Side-chain substitutions in a minibinder against a bacterial peroxidase

The target is a bacterial peroxidase, or possibly one domain of it.

Target sequence: MKDETLVRQLADDYTQAPLSPAERAMLDYAVKLTRTPWAVDETDIAALRNVGWDDRAILDIAQITAYFNYVNRLAEGLGIVLEDYWQEDDILE

Starting binder sequence: PNNMSKKEREMARQLLEDIKEETGINFDVEELVDIMDEYSEEASNELAMAAVTLLIIREKKKQ

Modelled complex:
């Protein structure tokens, strides 16, 4: 699996990973859309265009990011209820 | 390593299949499930999602 080393580098600190300027701009956008979506505006889209992303690619990036967030937020919201229901323990468990 | 339960892996698989259907991007679902499994202990969910997004977009650019 050739991509596992990159994934670990991104997990540690994506600002230090060996990314092109276009890839870094994409990750900056995805992180912003995840953490502070209310702050996203047209200047963020312009930044993606400036490093060469076309509008279809920008749409793909936004859709994938939003879908991960949709699913993750459902899991987090329902996980509190499911943890009570399951009583598995554990994690903390 | 096997950090994710069988149910968690199936949920990740379904998530990635849904993304594939929505975007039309051709990527290897099982390869990304394995990466998410290994990644599940090492990073915040935010960075894991961003990393998988990057890998999906890289795959599209190869087309």

All structures and binding effects described here are predicted by computation, not measured in a laboratory.

1. Q: Is the binder predicted to be worse after L15W than the starting design is? A: No, about the same. L15, in binder helix 1, packs against the target's Y67, F68 and V71. Tryptophan keeps the two aromatic partners but loses V71, and binder I19 and V52 lose touch with F68. The larger ring seems to bring no net benefit, and the starting sequence remains the working design.

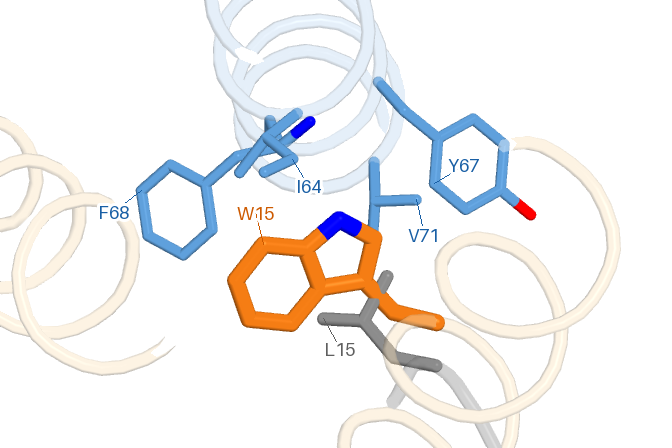
L15W is shown with the old side chain in gray, the new one in orange, and target I64, Y67, F68 and V71 in blue. Here and below, any dashes link polar atoms that lie close in one sampled model; the description keeps to bonds found in a majority of the models.

2. Q: Is the predicted effect of I57M on affinity positive, negative or null? A: Strongly positive. I57, in binder helix 3, sits among target M26, W53, I61 and I64. Methionine trades I64 for A57 and D60, while binder T23 gains a backbone hydrogen bond to target R56 and contact with D60. A flexible, unbranched side chain probably fits this largely hydrophobic pocket better. I57M enters the working design.

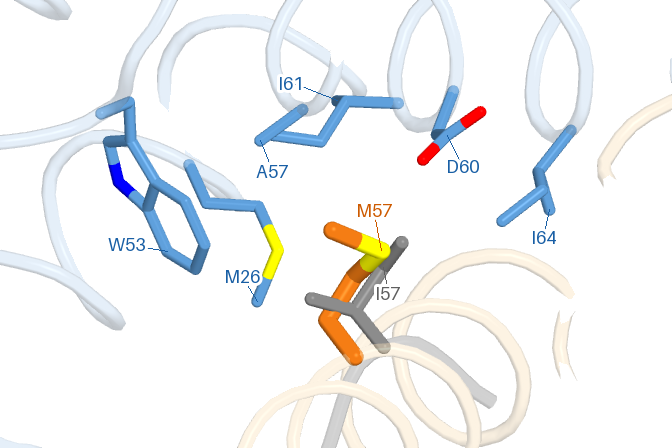
I57M is shown among target M26, W53, A57, D60, I61 and I64.

3. Q: Does I19F weaken or strengthen modelled binding? A: It weakens it greatly. I19, in binder helix 1, touches target I64, Y67 and F68. Phenylalanine loses F68, and binder D18 and E22 come away from target Y67. The rigid ring may be too bulky for the helix to lie snugly here, so isoleucine stays.

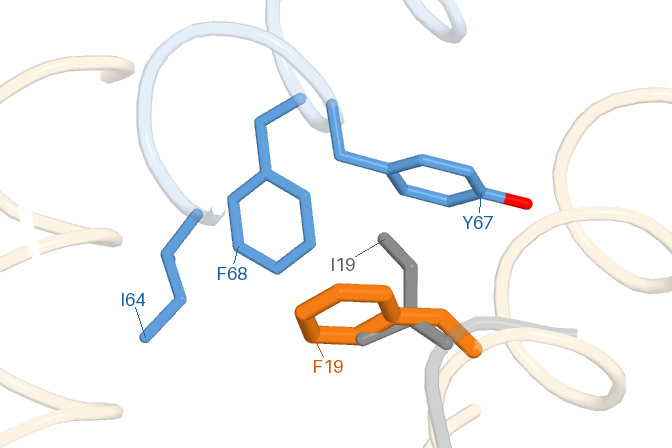
I19F is shown beside target I64, Y67 and F68, with the old binder laid onto the new pose.

4. Q: With L15W, now alongside M57, is the binder expected to become less sticky toward the target? A: Yes, less sticky. This time tryptophan keeps target F68 and V71 but gives up Y67, and binder I19 again loses F68. In neither background does the ring reach all of leucine's partners, which suggests an awkward fit. L15 is retained.

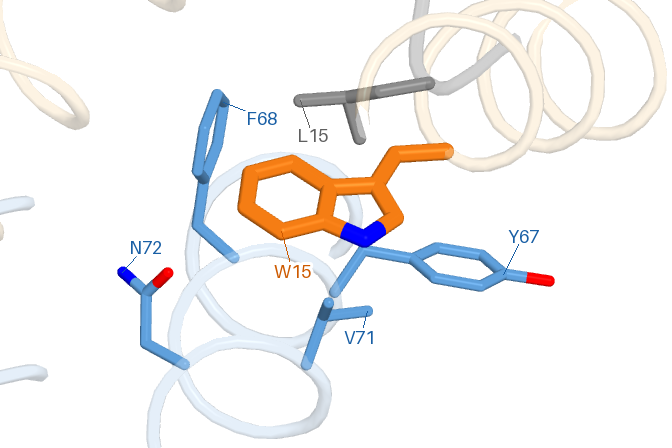
L15W is shown near target Y67, F68, V71 and N72.

5. Q: Would K60Q be a gain or a loss for predicted binding? A: A large loss. K60, in binder helix 3, forms a salt bridge with target D60 and rests against A57. Neutral glutamine only grazes D60. Losing the charge pair is the likely cost, and the working design keeps lysine.

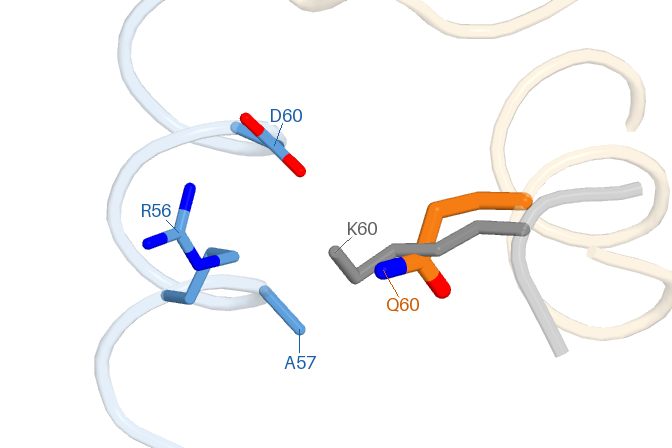
K60Q is shown with target R56, A57 and D60.

6. Q: Is the binder computed to be worse after L32W than the working design is? A: Yes, far worse. L32, in binder helix 2, has no consistent target contact at this stage, and the tryptophan variant cannot be placed reliably on the target. The bulky ring might disturb the binder's own fold, but the contacts cannot confirm that. The variant is dropped.

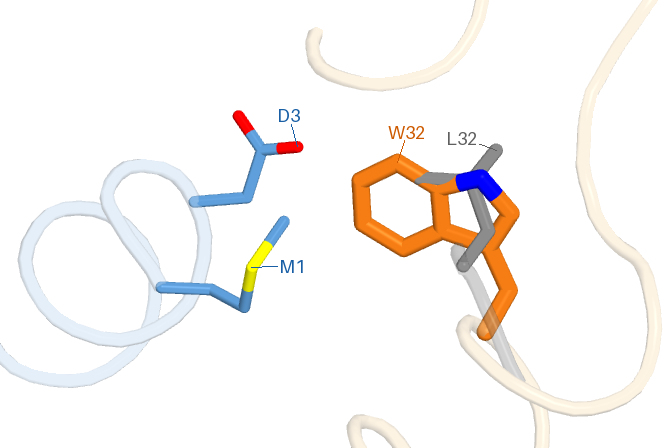
L32W is shown with target M1 and D3.

7. Q: Is the effect of R58V on computed affinity positive, negative or null? A: Strongly negative. R58, in binder helix 3, makes a salt bridge with target E23, which the short, uncharged valine hardly reaches. Binder L54 also loses target L6 and L19, so the bridge may help seat this stretch of helix. Arginine stays.

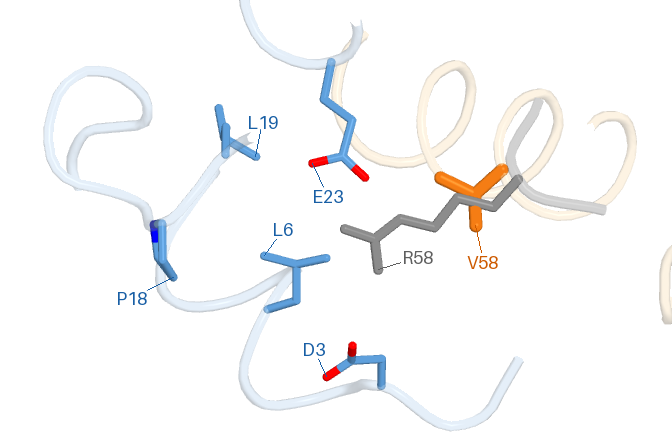
R58V is shown with target D3, L6, P18, L19 and E23.

8. Q: Does E38K weaken or strengthen predicted binding? A: Neither; it holds about steady. E38, in binder helix 2, lies near the like-charged target E4, and lysine turns that encounter into a salt bridge with some packing. The pairing looks favorable yet seems to count for little, perhaps because water screens it. The working design keeps E38.

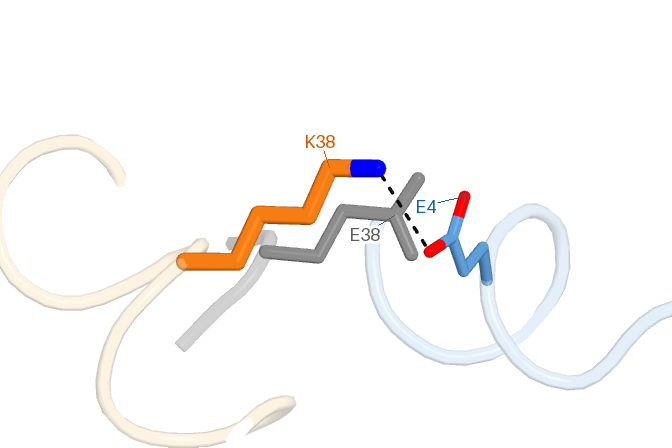
E38K is shown beside target E4.

9. Q: With L54K, does the modelled binder become less sticky? A: Yes, much less. L54, in binder helix 3, nestles among target L6, L19, E23 and M26. Lysine keeps these neighbors and forms a salt bridge with E23, while binder R58 switches from E23 to target D3. Placing a charge among hydrophobic residues and displacing R58 probably outweighs the new bridges. Leucine is retained.

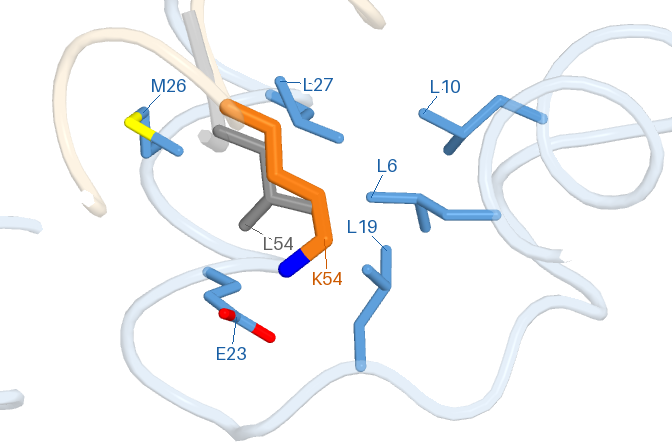
L54K is shown among target L6, L10, L19, E23, M26 and L27.

10. Q: Would I25N be a gain or a loss for expected binding? A: A large loss. I25, in the loop after binder helix 1, lies against target D60. With asparagine there is no dependable model of the complex, so new contacts cannot be read. The loop may need a hydrophobic side chain to hold its shape, and I25 stays.

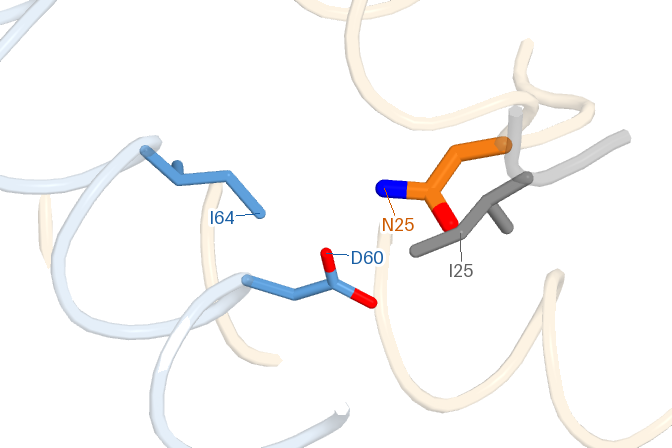
I25N is shown with target D60 and I64.

11. Q: Does A51S leave a worse predicted binder than the working design? A: Yes, worse. A51, in binder helix 3, only brushes target L10, and serine makes similarly faint contact with V7 and L10. Binder M49 also loses target A30 and T65. A hydroxyl probably suits this hydrophobic patch poorly while filling little space. Serine is not adopted.

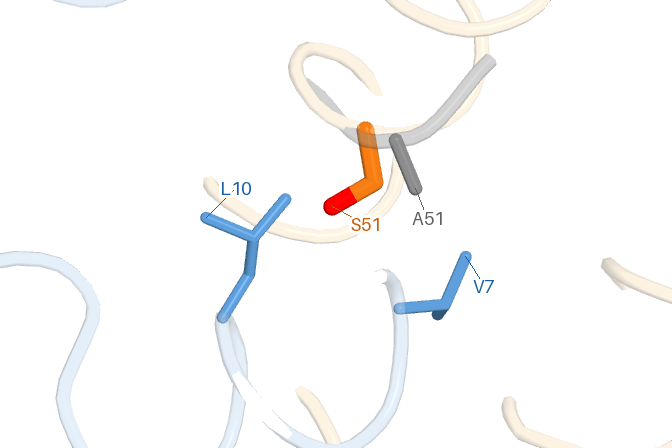
A51S is shown beside target V7 and L10.

12. Q: Is the modelled effect of K61I on affinity positive, negative or null? A: Essentially null. K61, near the end of binder helix 3, leans on target W53, and isoleucine does likewise. Either side chain's carbon atoms appear sufficient for this contact, with no evident need for the charge. The working design is unchanged.

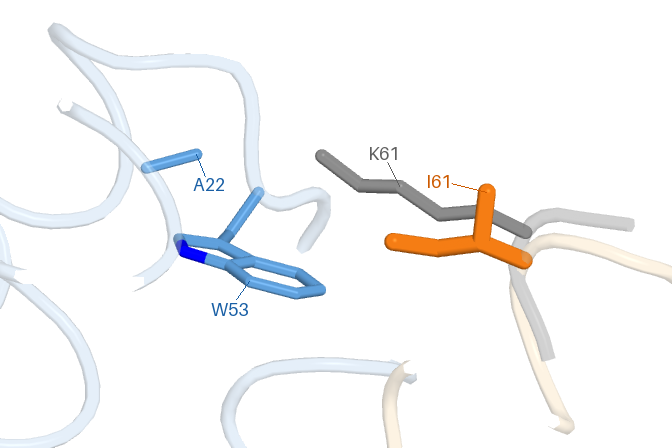
K61I is shown with target A22 and W53.

13. Q: Does R58E weaken or strengthen computed binding? A: It weakens it sharply. The salt bridge from binder helix 3 to target E23 gives way to two neighboring negative charges, and binder A50, T53 and L54 each lose some packing. Together with R58V, this points to a need for a long, positive side chain here. R58 is kept.

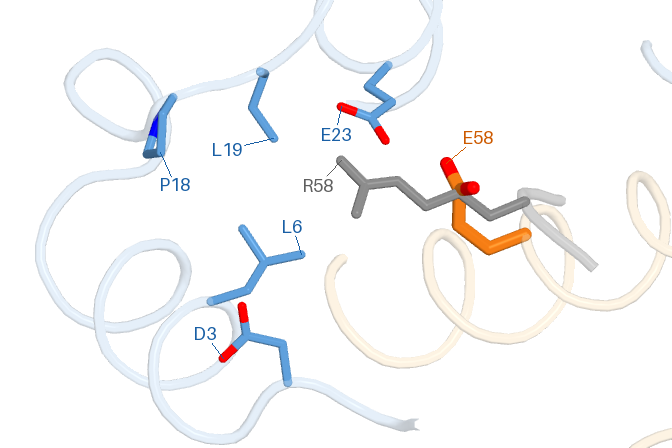
R58E is shown with target D3, L6, P18, L19 and E23.

14. Q: With T23W, is the binder predicted to become less sticky? A: Yes, far less. T23, in binder helix 1, touches target D60 and makes a backbone hydrogen bond to R56. Tryptophan hydrogen-bonds to D60 and spreads onto target Q63 and I64, but the R56 bond disappears, as does packing by binder E22 and I25. The added contacts apparently cannot replace the fit that a small residue allows. Threonine stays.

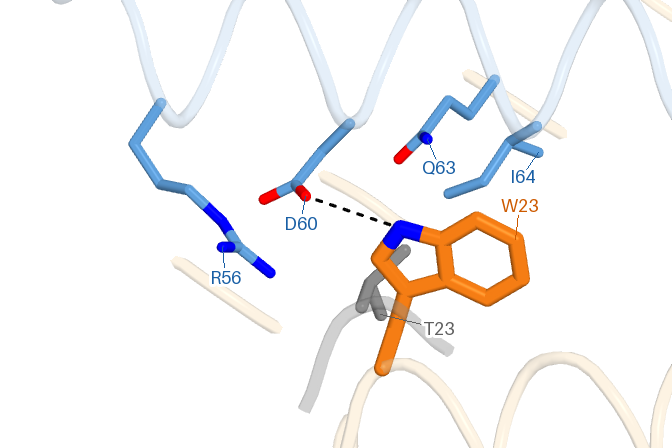
T23W is shown among target R56, D60, Q63 and I64.

15. Q: Would E59F be a gain or a loss for modelled binding? A: A large loss. Neither glutamate nor phenylalanine at this position in binder helix 3 makes a lasting target contact here. Packing shifts elsewhere, with binder M49 losing target A30 and T65, but the contacts give no clear explanation. The variant is set aside.

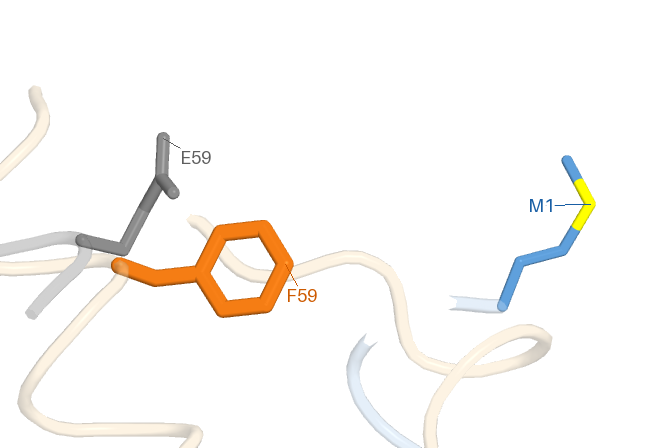
E59F is shown with target M1.

16. Q: Is the binder expected to be worse after L47Q than the working design is? A: No, it is predicted to bind better. L47, in binder helix 3, rests on target A11. Glutamine preserves that contact and adds a hydrogen bond to the A11 backbone, while binder M11, I35 and A51 pick up target W86, V7 and L10, respectively. The amide plausibly helps by satisfying a backbone group that leucine cannot. L47Q joins I57M in the working design.

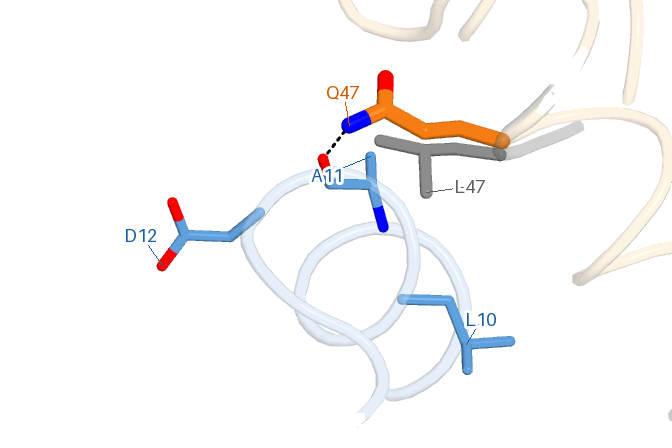
L47Q is shown beside target L10, A11 and D12.

17. Q: Is the predicted effect of T23K on affinity positive, negative or null? A: Strongly negative. Lysine in binder helix 1 gains a salt bridge with target D60 and a hydrogen bond to Q63. However, threonine's backbone bond to target R56 is lost, as is binder E22's bond to Q63. As with tryptophan, a longer side chain seems to upset the local arrangement. T23 is retained.

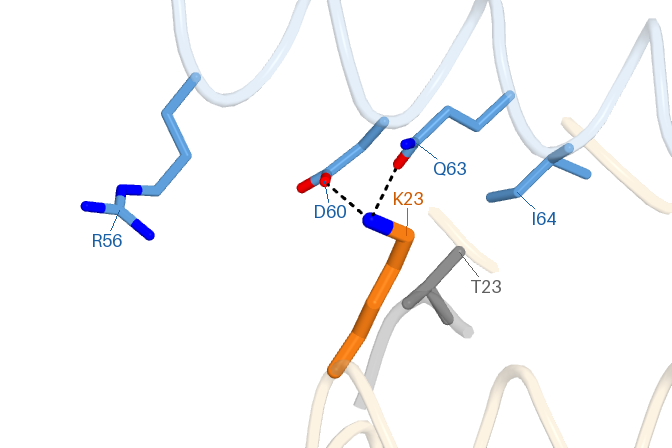
T23K is shown among target R56, D60, Q63 and I64.

18. Q: Does Y39E weaken or strengthen expected binding? A: Neither; it is about level. Y39, in binder helix 2, covers target E4, V7 and R8 and hydrogen-bonds to the E4 backbone. Glutamate keeps only V7, which suggests that tyrosine's other contacts contribute little overall. The working design keeps Y39.

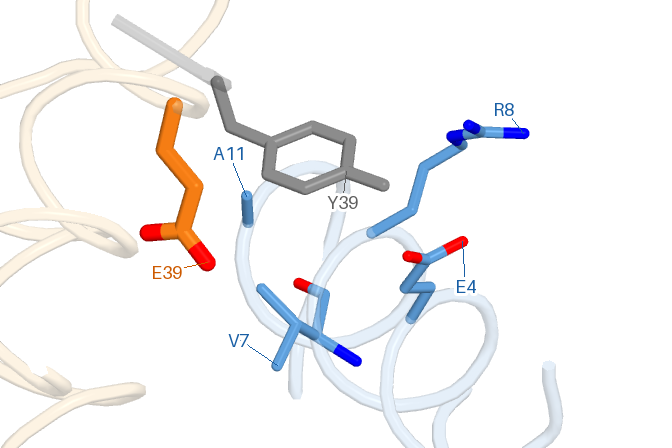
Y39E is shown with target E4, V7, R8 and A11.

19. Q: With A51I, does the modelled binder become less sticky? A: No, stickier. In the working design, A51 of helix 3 contacts only target L10, whereas isoleucine reaches V7, L10 and A11. Binder I35 loses target V7, binder M11 loses target W86, and binder Y39 loses its hydrogen bond to target E4. Fuller hydrophobic packing probably more than compensates, a reading that also fits the result with small, polar serine. A51I is carried forward.

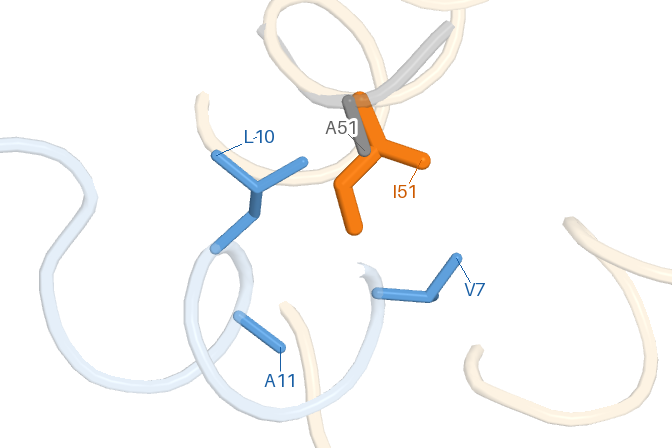
A51I is shown beside target V7, L10 and A11.

The best design overall carries L47Q+A51I+I57M. It is predicted to bind far better than the starting design, and its interface is modelled with confidence.

Final binder sequence: PNNMSKKEREMARQLLEDIKEETGINFDVEELVDIMDEYSEEASNEQAMAIVTLLIMREKKKQ

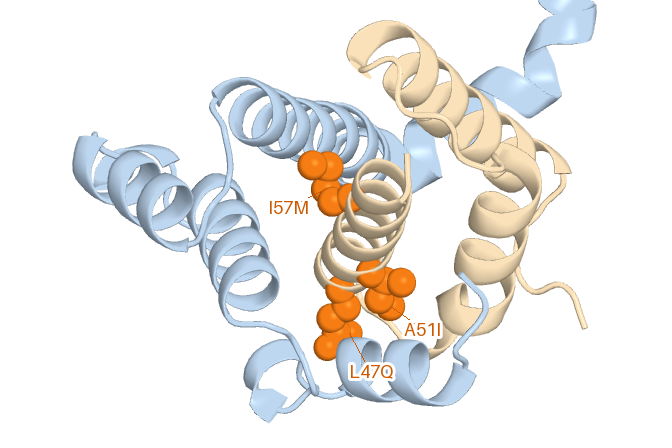
The whole final complex is shown with the target in pale blue, the binder in pale orange, and the side chains changed by L47Q+A51I+I57M as orange spheres.

Against this target, the predictions favor an interface carried mainly by binder helix 3. They prefer a flexible hydrophobic methionine at binder position 57 against target M26, W53 and I61, isoleucine at 51 against target V7, L10 and A11, and leucine at 54 against target L6, L19 and M26. Around this core, they favor glutamine at binder position 47 to hydrogen-bond with the target backbone, and positive residues at 58 and 60 to pair with target E23 and D60.

Along binder helix 1 and the following loop, the predictions favor aliphatic L15 and I19 against target Y67 and F68, a compact threonine at 23 and isoleucine at 25. Binder positions 38, 39 and 61 each tolerate the one alternative tried. The predictions argue against large aromatic rings at binder positions 15, 19, 23, 32 and 59, lysine at 23 or 54, small polar residues at 25 or 51, and removing the positive charge at 58 or 60. An added salt bridge alone is no assurance of better predicted binding, especially where it displaces an existing interaction.